Designing a minibinder against an Aristolochia Bet v I/Major latex protein domain

The site on this Bet v I/Major latex protein domain-containing protein from Aristolochia poses a mixed chemical problem. Along one helix, glycines and alanines offer little side chain to grip, while lysine, arginine, aspartate and histidine lie close by. A binder has to cover the nonpolar surface without leaving those polar groups short of partners. All structures here are predicted, and changes in binding are judged by a model's score rather than by experiment.

Target sequence: MVAGSYSKACVSAHSPASLWKASADTHNLVPKLLPQQVSHVELLEGKGGSVGAVLKFNFGQDLKHLNYVKNRVEAVDEANRVIKLRVLEGKDMGTVLKSCVYELKMDETSEGGTKTTVKMDYDTVGDTPLPKELAESMLDGVLGQTKAIDAHLHANRLLTANA

Starting binder, 80 residues: SVEELEEEFEELEKKMSSSDKDSEEELYEAFERFMNRAEKALKKAMDSGASDDDIKKIKKMAMKATPLLFKLIMKMFSFN

The binder meets the target with its second and third helices and a short tail. Mutations are always in the binder, and each mutant is made from and compared with the parent, the best design up to that point.

1. Asn80 to Tyr. The mutant ranks about level with the parent. The terminal Asn has no steady contact, whereas Tyr lies against target Leu66, Leu134, Ser137 and Met138 and hydrogen bonds to Asp92. Binder Phe79 loses target Ser137, which may offset the gain. Asn80 stays.

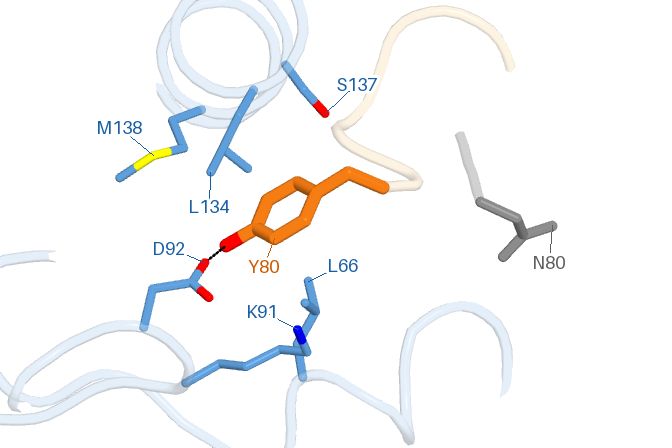
Asn80 to Tyr near target Leu66, Asp92, Leu134, Ser137 and Met138, with the old binder laid onto the new pose (old side chain gray, new orange, target residues blue). These views use one predicted model apiece and draw its polar contacts as dashes; a bond that most other predictions lack is treated as absent in the text.

2. Leu69 to Phe and Met74 to Gln. This mutant is superior by the score and becomes the parent. In helix 3, Phe69 covers target Ala151 as Leu did, while Gln74 keeps target Gln37 and adds Leu34. Binder Phe70 also reaches target His152, though Tyr28 loses a hydrogen bond to the target backbone. A broader ring may suit the small alanine, and an amide the neighboring glutamine, but neither mutation is tested alone.

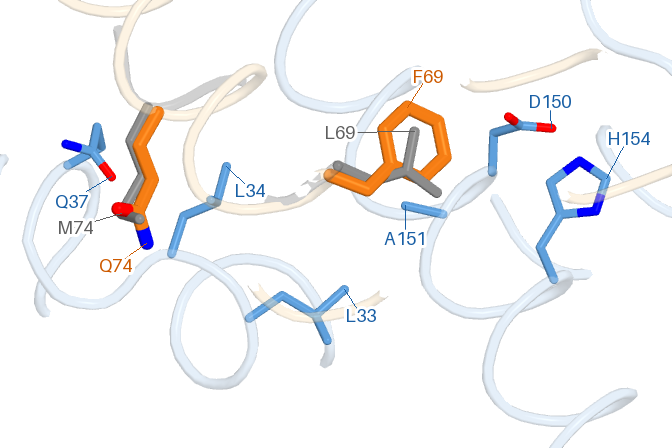
Leu69 to Phe and Met74 to Gln, with target Leu33, Leu34, Gln37, Asp150, Ala151 and His154.

3. Tyr28 to Leu, Phe69 to Tyr and Phe77 to Tyr. The combination ranks lower and is dropped. Leu28, in helix 2, gives up the contact with target Lys147 and the hydrogen bond to Asp150. Tyr69 stays on target Ala151, but Tyr77 leaves target Leu34 and Gln37 for Asp140, Leu143 and Lys147, perhaps because its hydroxyl fits poorly in the old spot. The blame cannot be divided among the three.

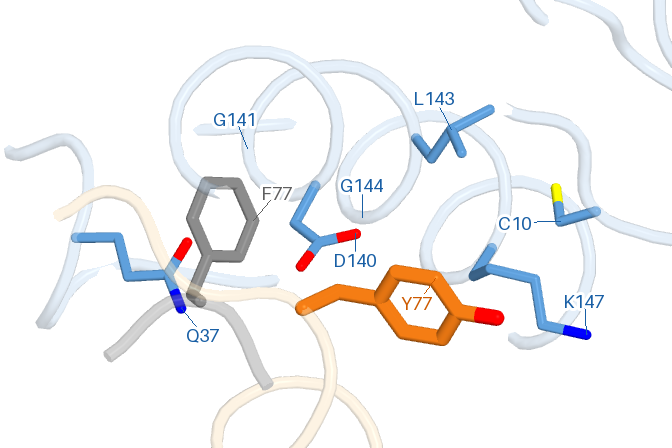
Phe77 to Tyr, with target Gln37, Asp140, Gly141, Leu143, Gly144 and Lys147.

4. Glu32 to His, Asn36 to Glu and Met46 to Phe. By the score, the result is far inferior, and none is kept. His32 hydrogen bonds to target Asp150 and His154 but lacks the glutamate's bond to the Ala13 backbone. Glu36 still touches target Ala13, and Phe46 still touches Ala161 and Asn162. The lost backbone bond may contribute, but these modest changes in helix 2 do not explain so large a drop.

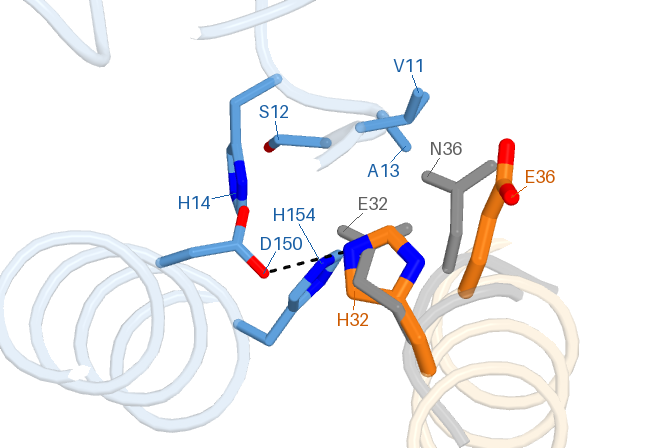
Glu32 to His and Asn36 to Glu, with target Val11, Ser12, Ala13, His14, Asp150 and His154.

5. Phe77 to Met. The mutant ranks higher and takes over as parent. At the end of helix 3, Met keeps target Leu34, Gln37, Gly141 and Gly144 while letting go of Leu63 and Gln145, and binder Ile73 regains target Gly144. A flexible nonpolar chain probably settles against the glycines more easily than a rigid ring, even though it touches fewer residues.

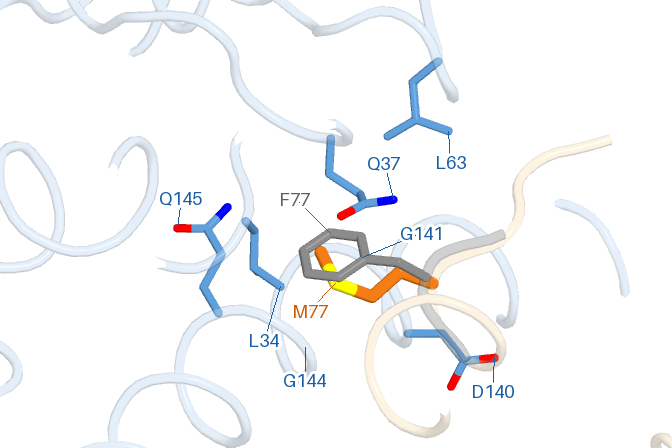
Phe77 to Met, with target Leu34, Gln37, Leu63, Gly141, Gly144 and Gln145.

6. Phe69 to Leu, Met77 to Ala and Asn80 to Phe. Together they are inferior by the score, so the parent stands. Leu69 still meets target Ala151, but Ala77 only grazes the patch that Met filled. Phe80 gains target Leu66, Ser137 and Met138 and a backbone hydrogen bond to His65, while binder Glu25 loses its salt bridge to target Lys8. The emptied space at position 77 is a plausible cause, though it is not isolated.

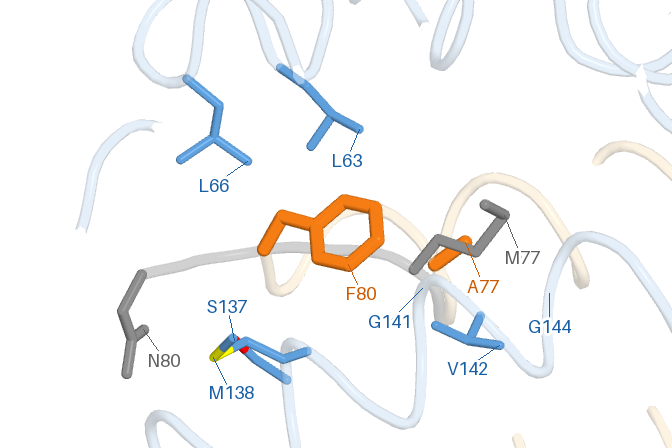
Met77 to Ala and Asn80 to Phe, with target Leu63, Leu66, Ser137, Met138, Gly141 and Gly144.

7. Met46 to Ile. The score is essentially unchanged, and the mutation is not carried forward. Both side chains rest on target Ala161 and Asn162, so this edge of the interface seems to accept either a straight or a branched chain.

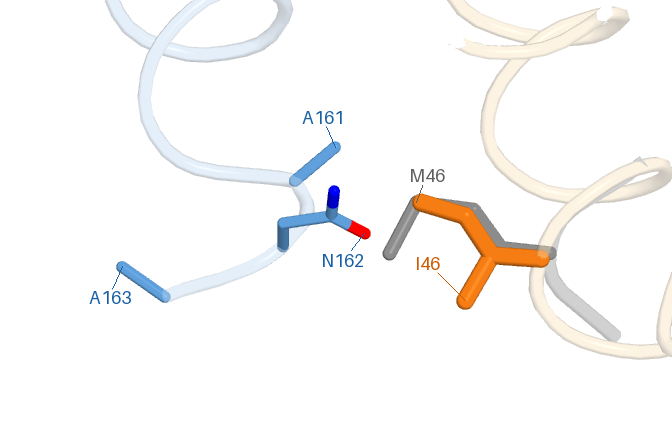
Met46 to Ile, with target Ala161, Asn162 and Ala163.

8. Ile73 to Tyr. This mutant ranks far lower and is discarded. Ile sits in helix 3 against target Gly144, Lys147 and Ala148, and with Tyr the binder cannot be placed with confidence. The likely reason is that the helices come too close here for a large ring, but there are no reliable new contacts to confirm it.

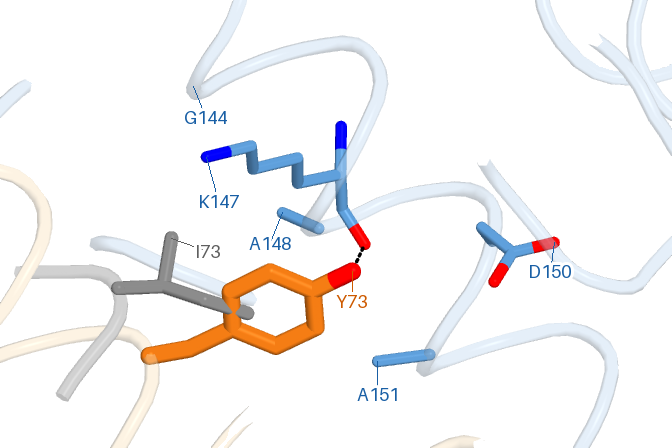
Ile73 to Tyr, with target Gly144, Lys147, Ala148, Asp150 and Ala151.

9. Glu32 to Gln. The amide is inferior by the score, and Glu stays. Gln removes the like-charge pairing with target Asp150 and hydrogen bonds to the backbone of Val11 and Ala13, but loses Ser12 and the bond to His154. Binder Glu25 also parts from target Lys8. The carboxylate's link between the Ala13 backbone and His154 appears to be worth more than the repulsion costs.

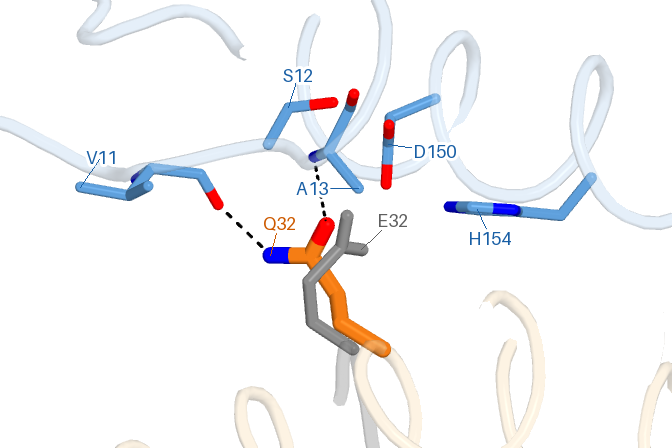
Glu32 to Gln, with target Val11, Ser12, Ala13, Asp150 and His154.

10. Tyr28 to His, Phe70 to His and Gln74 to Asn. The ranking falls far below the parent's, and all three are dropped. His28 keeps target Lys147 and adds Cys10, and Asn74 forms hydrogen bonds with target Gln37. His70 bonds to the target's Ala148 backbone but loses Ala151 and His152, and binder Glu25 loses target Lys147. A polar ring on the largely nonpolar patch under position 70 may be costly, though any of the mutations could contribute.

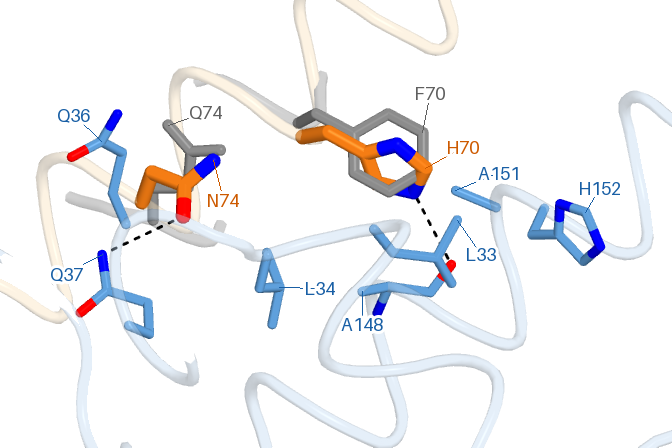
Phe70 to His and Gln74 to Asn, with target Leu33, Leu34, Gln37, Ala148, Ala151 and His152.

11. Glu39 to Met. Mutant and parent rank about equally, so Glu is retained. Met gives up the hydrogen bond to target His154 but still lies along Arg157 and Leu158. This suggests that a long side chain can serve at this helix 2 position without a charge.

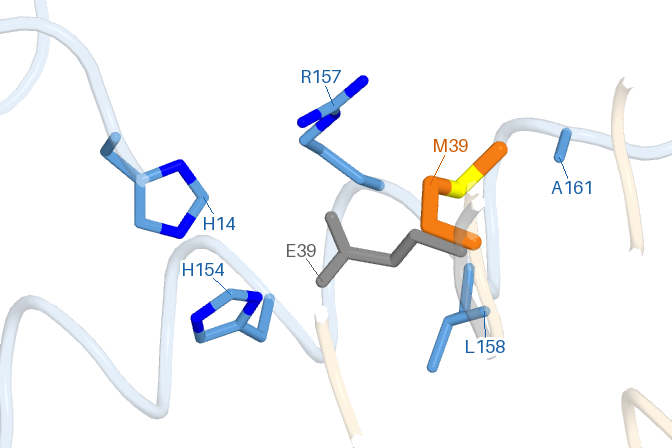
Glu39 to Met, with target His14, His154, Arg157, Leu158 and Ala161.

12. Lys43 to Arg, Met46 to Ile and Thr66 to Val. The score rates this mutant superior, making it the new parent. Lys43 has no steady partner, whereas Arg hydrogen bonds to the backbone of target Asn162, and Ile46 extends its reach to target Ala163. Val66 meets target Ala155 as Thr did, with a methyl replacing the hydroxyl, and binder Met63 gains target Leu158. Since Ile46 alone is neutral, the gain presumably involves Arg43, Val66 or the combination.

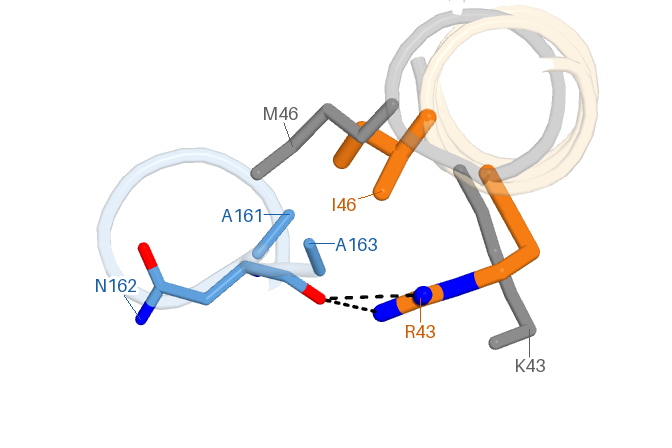
Lys43 to Arg and Met46 to Ile, with target Ala161, Asn162 and Ala163.

13. Glu29 to Arg. The charge reversal ranks lower and is not kept. Neither side chain holds a steady contact with the target, so contacts do not explain the result. The added positive charge may be unfavorable at a distance, or it may disturb helix 2.

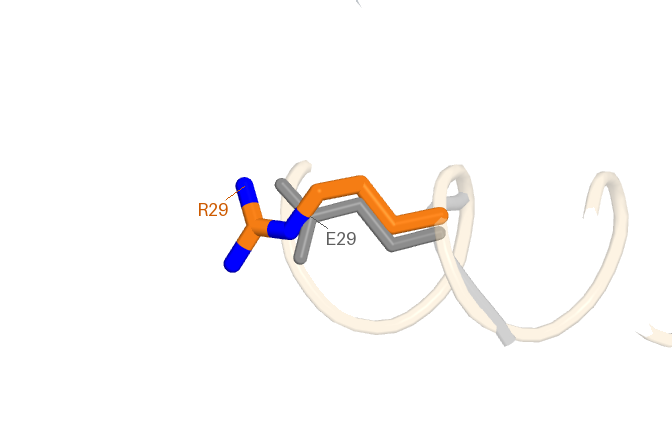
Glu29 to Arg, with no target residue close enough to be drawn.

14. Asn36 to Val, Lys44 to Arg and Lys59 to Arg. There is no real change in rank, and the parent remains. Val36 only brushes target Ala13, where Asn sat firmly, and position 44 stays clear of the target. Arg59 in helix 3 gains a hydrogen bond to the target's Leu158 backbone, while binder Ile46 loses target Ala161 and Asn162. Gains and losses may cancel.

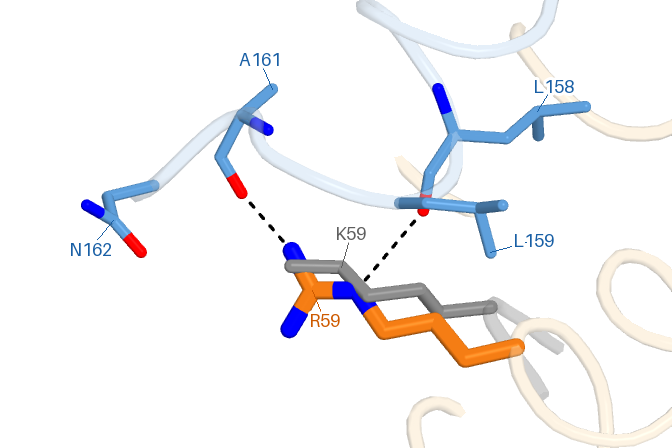
Lys59 to Arg, with target Leu158, Leu159, Ala161 and Asn162.

15. Glu25 to Asn, Glu39 to Ala and Phe69 to Gln. This mutant is inferior by the score and is set aside. Asn25 loses the salt bridges to target Lys8 and Lys147. Ala39 touches only target Arg157, giving up that salt bridge along with His154 and Leu158, and Gln69 puts a polar group on target Ala151. Each change could plausibly weaken the predicted binding.

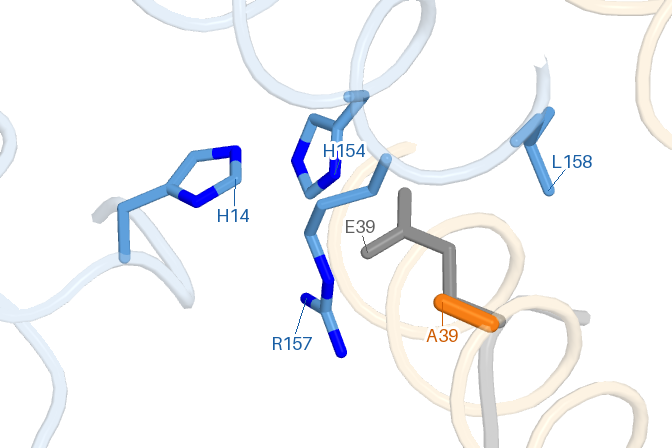
Glu39 to Ala, with target His14, His154, Arg157 and Leu158.

The best design overall is mutant 12, which carries Arg43, Ile46, Val66, Phe69, Gln74 and Met77. It ranks far higher than the starting binder, and its interface is predicted with confidence.

Final binder: SVEELEEEFEELEKKMSSSDKDSEEELYEAFERFMNRAEKALRKAIDSGASDDDIKKIKKMAMKAVPLFFKLIQKMMSFN

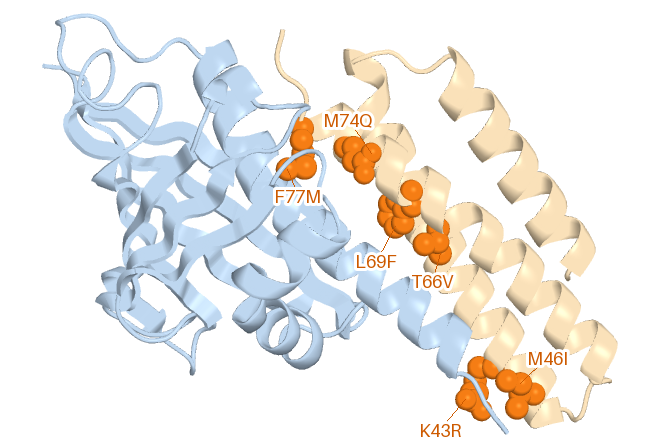
The whole final complex, with the target pale blue, the binder pale orange and the side chains that differ from the start as orange spheres.

The predictions favor a nonpolar face on binder helix 3, sized to the target's glycines and alanines. Single mutations support Met over Phe at position 77, against target Gly141 and Gly144, and Ile over Tyr at neighboring position 73. With less certainty, they favor Val66, Phe69 and Phe70 over target Ala155, Ala151 and Ala148, with Gln74 beside target Gln37.

On helix 2, they favor polar partners, most clearly Glu32 between the target's Ala13 backbone and His154. Glu25 facing target Lys8 and Lys147, Tyr28 facing Asp150 and Arg43 reaching the Asn162 backbone fit the same pattern, though none is tested alone. Position 39 accepts Glu or Met, and position 46 accepts Met or Ile. The predictions argue against Tyr at 73, losing the carboxylate at 32 and Arg at 29, and more tentatively against Ala at 77 or polar residues at 69 and 70. Added contacts from the tail bring no predicted gain in themselves.